Substitutions in a minibinder designed against a DUF4440 domain-containing protein

Target, a DUF4440 domain-containing protein from Pseudomonadota: MHEDERQIRDLVESWFSASKSGDFVKILDLIAEDAIFSVTGQPPFGKNAFAAGLQFLRGVAVDGSYEIAEIKVLGDWAFMRNAVRVTMTPPGGAEKRMRGHTLTILRKDEGRWRVARDSNVMGEI

Starting binder, 63 residues: NEFREYLRRIFSEYLSKAGGDPDIVREDMEALYRIYSQFFDDEEKKIYFEVAEEFDKLIDELF

This is the structural model for those sequences.
């Protein structure tokens, strides 16, 4: 396995592990400062908005799994397709189970890969 | 309702962190909806807007 691809696979594992353990400092460290996120039906948003959203997750039970479908490394850039499952249970709420796919653009800065762009398409199955 | 009280707690934390800047509080409240509304059912969306309106009024009174 190419070293860059290994580092990207490790990034995804770190992301899901940190999400389950609530290590939001670690999650934010995996995101480039100029990152842009897209979700269905909403305007795109940046890293500061993403960080505010993590405060909501503090009291929410989160579980998830993933299956990386494709990684392509193109110098200091890469893209990845990922099939994801997310279970989220907010305080006083019903468990929400969502499945979907992400297309993620990653950038290597000073030898470290970070998420630069992420488009997330989720729905119930 | 526990979800309503949870949102009030989160928005209060946004207010506390904003250092007296109402625009930051509103931006953070909007970001929460933007990111997570796909996971909200109709009741949860209704509760979100009710609490957000409550905090908009509070912010106007404070600043």
């Amino acid at each position: 396995m190419h070293e860059d691809e290994r580092q990207i696979r490790d990034l995804v594992e770190s992301w899901f592990s940190a999400s389950k353990s609530g290590d939001f400092v670690k999650i934010l460290d995996l995101i480039a400062e100029d990152a842009i996120f897209s979700v269905t039906g909403q305007p795109p948003f940046g890293k500061n908005a993403f960080a505010a959203g993590l405060q909501f997750l503090r009291g929410v039970a989160v579980d998830g799994s993933y299956e990386i479908a494709e990684i392509k490394v193109l110098g200091d850039w890469a893209f990845m397709r990922n099939a994801v499952r997310v279970t989220m249970t907010p305080p006083g709420g019903a468990e929400k189970r969502m499945r979907g796919h992400t297309l993620t653009i990653l950038r290597k800065d000073e030898g470290r890969w970070r998420v630069a762009r992420d488009s997330n398409v989720m729905g119930e199955i | 309702n526990e979800f309503r009280e949870y949102l009030r707690r989160i928005f209060s934390e946004y207010l506390s962190k904003a250092g007296g800047d109402p625009d930051i509080v509103r931006e953070d409240m909007e970001a929460l909806y933007r990111i997570y509304s796909q996971f909200f059912d109709d009741e949860e969306k209704k509760i979100y807007f009710e609490v957000a309106e409550e905090f908009d009024k509070l912010i106007d009174e404070l600043f």

The site is largely hydrophobic. Binder helices 1 and 2 meet a target helix bearing Ala52, Gly53, Phe56 and Leu57. Helix 1 also reaches the target's Pro90 loop, while helix 2 covers target Phe45, Val86, Met88 and Met98. Target Arg58 and Lys96 offer positive charges. All structures and outcomes here are computed from models of the binding interface, not measured.

The first design changes binder Phe3 to Ala, Asp28 to Val and Tyr36 to Met, and its predicted affinity is far lower than the starting binder's. Originally both aromatic rings touch target Phe56, and Asp28 meets target Ala52. The variant has no reliable placement. Lost aromatic contact is a plausible cause, although no substitution is isolated.

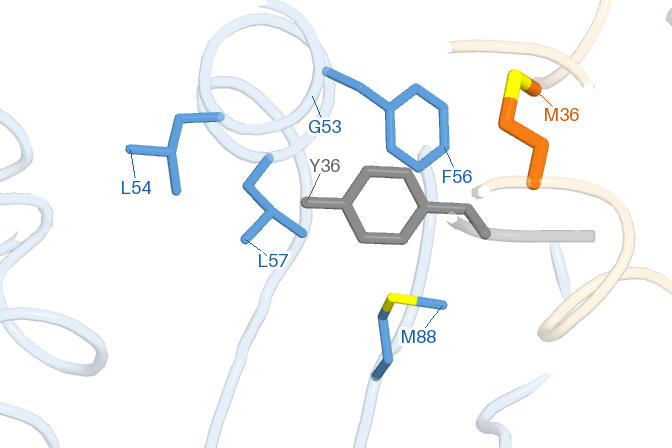
Binder Tyr36 to Met, overlaid on the earlier pose, with the old side chain gray, the new one orange and target residues including Gly53, Phe56 and Leu57 blue. Only one of the repeated predictions is pictured each time, with dashes for its possible hydrogen bonds; the text goes by what most predictions agree on, which may be fewer bonds.

Changing Lys17 to Thr, Arg34 to Tyr and Phe39 to Met makes the binder greatly underperform in silico. In the parent sequence, meaning the best design so far, Lys17 touches target Gln55, Arg34 lies across target Gln42, Pro43 and Phe45, and Phe39 covers target Val86, Met88 and Met98. The new complex is too uncertain to show which change matters.

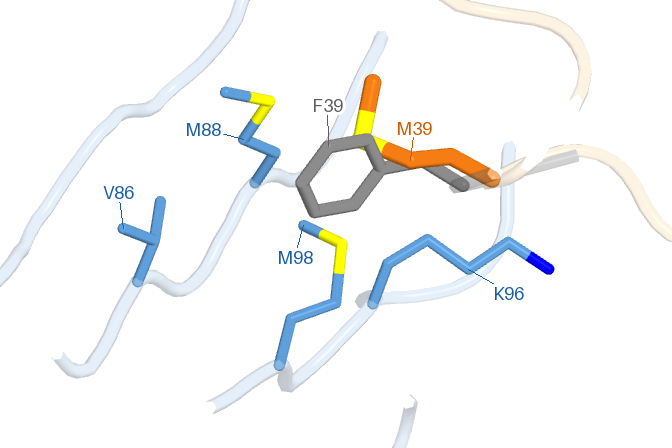
Binder Phe39 to Met near target Val86, Met88 and Met98.

With binder Phe3 to Ala and Asp28 to Glu, predicted affinity is much lower, and no dependable binding mode emerges. Glutamate keeps the charge beside target Ala52, whereas alanine removes the ring spanning target Phe56 and Pro90. The missing ring is the likelier cause, though this is an inference.

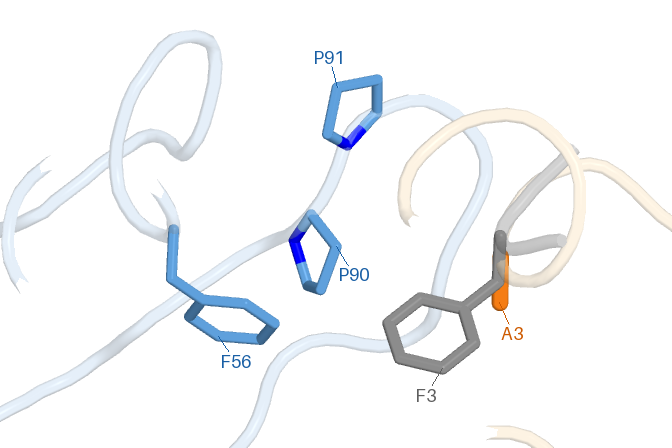
Binder Phe3 to Ala near target Phe56, Pro90 and Pro91.

Binder Lys17 to Arg with Phe55 to Tyr leaves predicted affinity essentially unchanged. Lys17 touches target Gln55 but sits near the like charge of target Arg58, while arginine makes no lasting contact, so a loss and a relief may cancel. Binder position 55 does not engage the target with either ring. The parent sequence is retained.

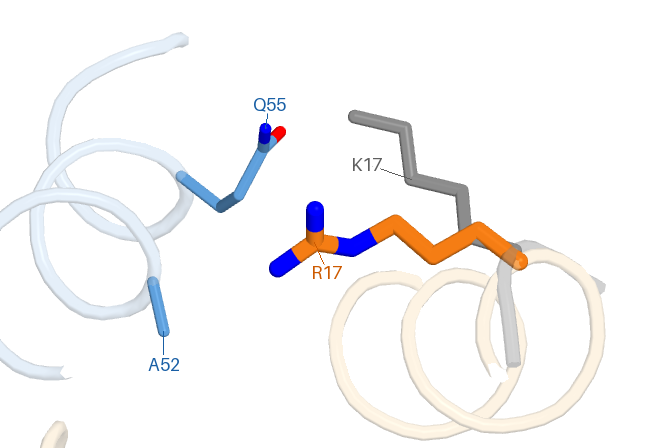
Binder Lys17 to Arg near target Ala52 and Gln55.

Binder Tyr36 to Gln, on its own, underperforms severely in silico. Tyrosine rests against target Gly53, Phe56 and Leu57 and hydrogen bonds to the Gly53 backbone, but the glutamine variant cannot be placed reliably. A flexible polar amide probably fills this nonpolar site poorly.

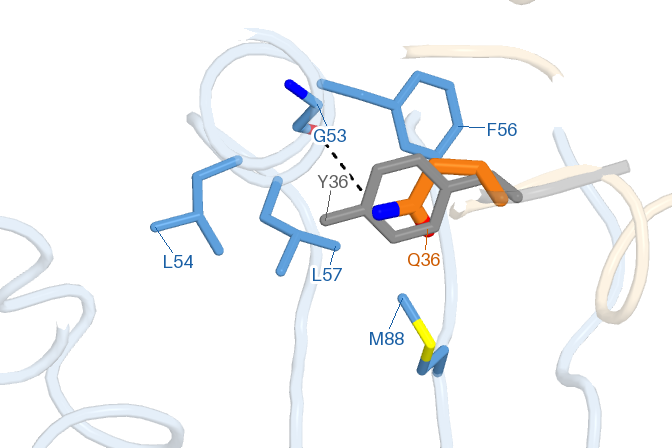
Binder Tyr36 to Gln near target Gly53, Phe56 and Leu57.

Pairing Arg34 to Leu with Tyr36 to Phe gives the binder far lower predicted affinity and leaves its position uncertain. Leucine has less reach than the arginine lying along target Gln42, Pro43 and Phe45, and phenylalanine cannot donate the hydrogen bond to target Gly53. This design cannot separate the two effects.

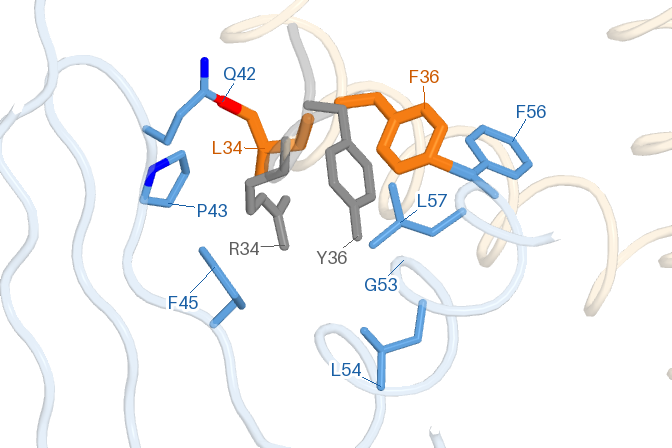
Binder Tyr36 to Phe and Arg34 to Leu near target Gln42, Phe45, Gly53 and Phe56.

A binder carrying Arg34 to Ile, Tyr36 to Leu and Phe39 to Glu underperforms by a wide margin in silico. No trustworthy complex results. Placing a carboxylate against target Val86, Met88 and Met98 would probably be costly, and the other two substitutions shorten side chains that touch the target.

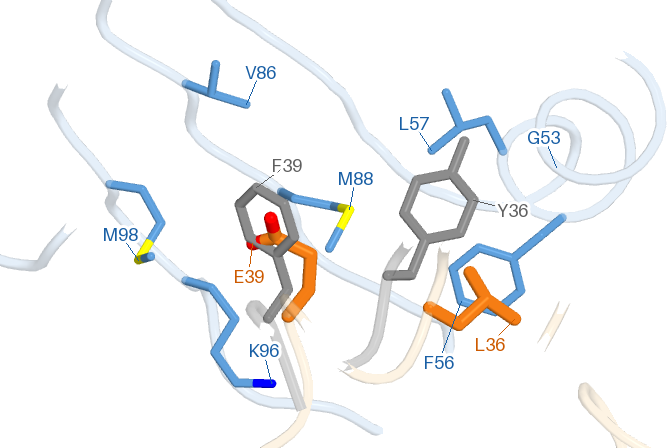
Binder Tyr36 to Leu and Phe39 to Glu, overlaid on the earlier pose, near target Phe56, Val86, Met88 and Met98.

With binder Tyr6 to His and Leu32 to Val, predicted affinity is higher. Histidine keeps tyrosine's hydrogen bond to the target Phe56 backbone and its contact with target Pro91. It exchanges interactions with target Gly59 for a backbone hydrogen bond to target Arg58 and contact with target Val60. Val32 still touches target Phe56, and binder Ile10 now reaches target Gln55. The smaller side chains may allow a closer fit, though neither can be credited alone. Both enter the parent sequence.

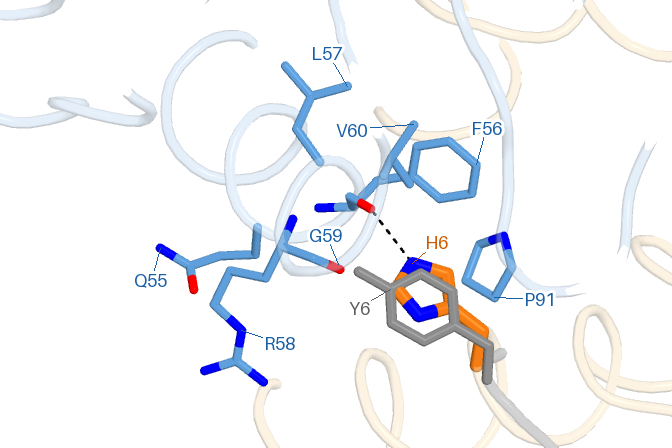
Binder Tyr6 to His near target Phe56, Arg58, Gly59, Val60 and Pro91.

Binder Leu7 to Val, Tyr14 to Trp and Tyr33 to Ala together give much lower predicted affinity than this new parent sequence. Valine retains contact with target Phe56. Tryptophan still meets target Gln55 but loses the hydrogen bond to the target Ala52 backbone, and alanine gives up target Gln42. Binder Ile10 and Phe39 also lose contacts, suggesting a wider disturbance.

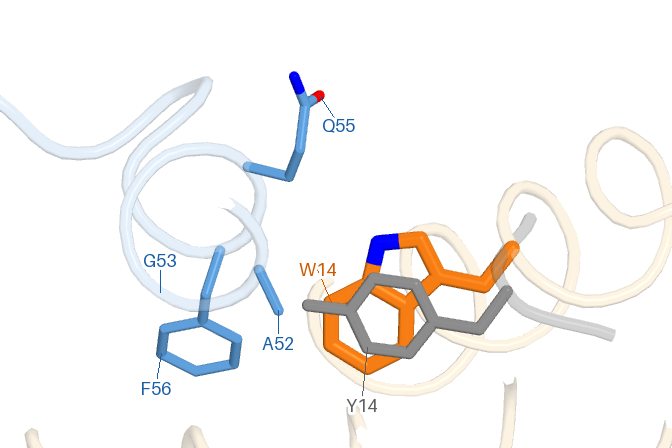
Binder Tyr14 to Trp near target Ala52, Gln55 and Phe56.

The design with binder Phe3 to Ile and Glu44 to Asn strongly underperforms in silico. Neither new residue consistently reaches the target, so the ring contact with target Phe56 and Pro90 and the salt bridge to target Lys96 both disappear. Either loss could account for the drop.

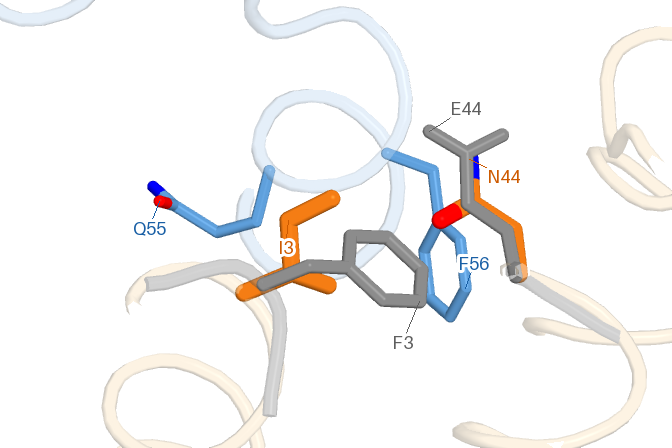
Binder Phe3 to Ile and Glu44 to Asn, with the old binder overlaid on the new pose and target Gln55 and Phe56 drawn.

When binder Phe3 changes to Met, Tyr14 to Pro and Glu44 to Gln, predicted affinity is far lower. Methionine still touches target Phe56, but proline loses the hydrogen bond to target Ala52 and may distort binder helix 1. Neutral glutamine lies against target Pro90 instead of pairing with target Lys96.

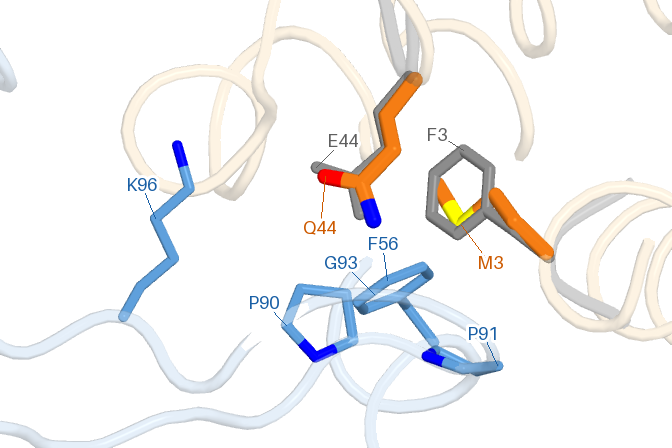
Binder Phe3 to Met and Glu44 to Gln near target Phe56, Pro90, Pro91 and Lys96.

Combining Glu13 to His, Tyr33 to Asp and Gln38 to His yields a binder that underperforms heavily in silico. His13 touches target Gln55 in place of the salt bridge to target Arg58, and the other two positions release target Gln42 and Met122. New hydrogen bonds to the target backbone at Pro91 and Ala94 apparently do not compensate.

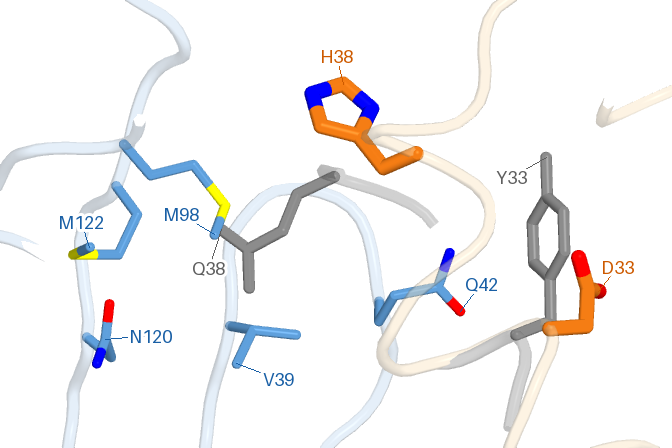
Binder Gln38 to His and Tyr33 to Asp near target Gln42, Met98 and Met122.

Binder Tyr36 to Phe alone outperforms the parent sequence in silico and is carried forward. The ring keeps its contacts with target Gly53, Phe56, Leu57 and Met88, losing only the hydrogen bond to Gly53. That bond may not repay the cost of burying a hydroxyl. The result casts suspicion on Arg34 to Leu in the earlier pairing, although the parent sequence has since changed.

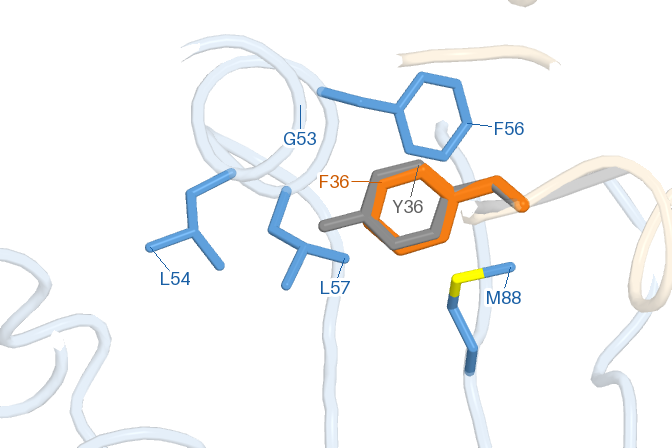
Binder Tyr36 to Phe near target Gly53, Phe56, Leu57 and Met88.

Binder Glu2 to Lys, Ile10 to Leu and Phe39 to Met give higher predicted affinity, and all three join the parent sequence. Lys2 stays against target Pro91 and Gly92, Leu10 touches target Phe56 as well as Gln55, and Met39 covers the same nonpolar patch as phenylalanine. Binder Asp41 gains a salt bridge to target Lys96, while binder His6 and Tyr14 lose touch with target Val60 and Gln55, respectively. The gain cannot be assigned to one substitution. Because Met39 is tolerated here, the second design's decline more plausibly involves its other changes.

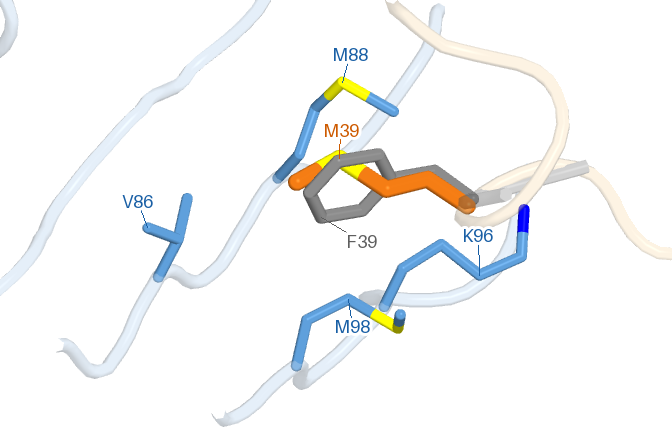
Binder Phe39 to Met near target Val86, Met88, Lys96 and Met98.

After binder Phe36 to Ile, predicted affinity is much lower. The binder no longer has a well-defined position on the target. Isoleucine is hydrophobic but short and branched, and probably cannot span target Gly53, Phe56, Leu57 and Met88 as the flat ring does.

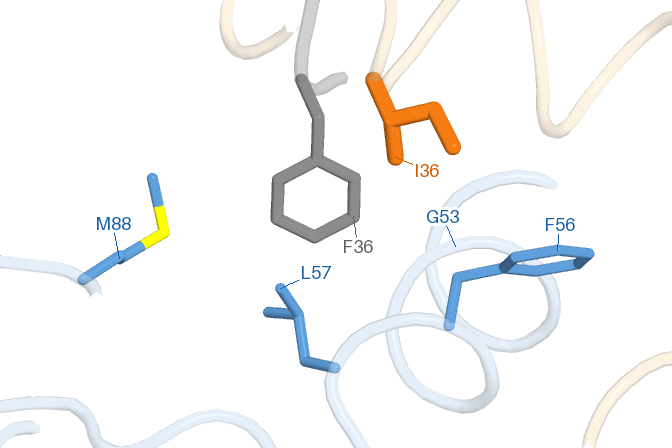
Binder Phe36 to Ile near target Gly53, Phe56, Leu57 and Met88.

With Lys2 to Tyr, Leu10 to Phe and Glu44 to Leu, the binder greatly underperforms the parent sequence in silico. Tyr2 loses target Gly92, and Leu44 trades the salt bridge with target Lys96 for contact with target Pro90. Phe10 keeps leucine's partners, but its bulk may shift helix 1, since binder Glu13 and Tyr14 lose their bonds to target Arg58 and Ala52.

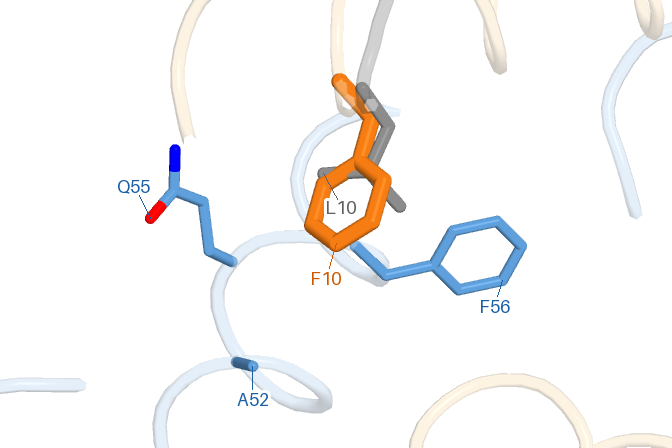
Binder Leu10 to Phe near target Ala52, Gln55 and Phe56.

The best design overall carries binder Glu2 to Lys, Tyr6 to His, Ile10 to Leu, Leu32 to Val, Tyr36 to Phe and Phe39 to Met. Its predicted affinity is far higher than the starting binder's, and its interface is modelled with confidence.

Final sequence: NKFREHLRRLFSEYLSKAGGDPDIVREDMEAVYRIFSQMFDDEEKKIYFEVAEEFDKLIDELF

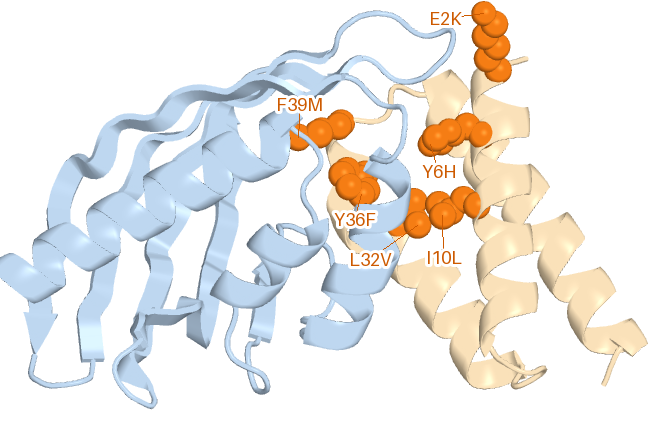
The final complex, with the target pale blue, the binder pale orange and side chains that differ from the start as orange spheres.

The predictions favor a binder that surrounds target Phe56, here with Phe3, His6, Leu7, Leu10, Val32, Phe36 and Phe40. The clearest preference is for an aromatic ring at binder position 36, where phenylalanine outperforms tyrosine in silico and glutamine or isoleucine gives far lower predicted affinity.

The other preferences rest on combined substitutions and are less certain. On the binder, they point to phenylalanine at 3, a backbone hydrogen-bond partner such as histidine at 6, aliphatic residues at 10 and 32, tyrosine at 14 and 33, arginine at 34, and methionine or phenylalanine at 39. Acidic binder residues at 13, 41 and 44 complement target Arg58 and Lys96. The predictions disfavor designs that remove the rings at binder positions 3 or 36, put charge against the target's Met88 patch, introduce proline into helix 1 or give up the salt bridges.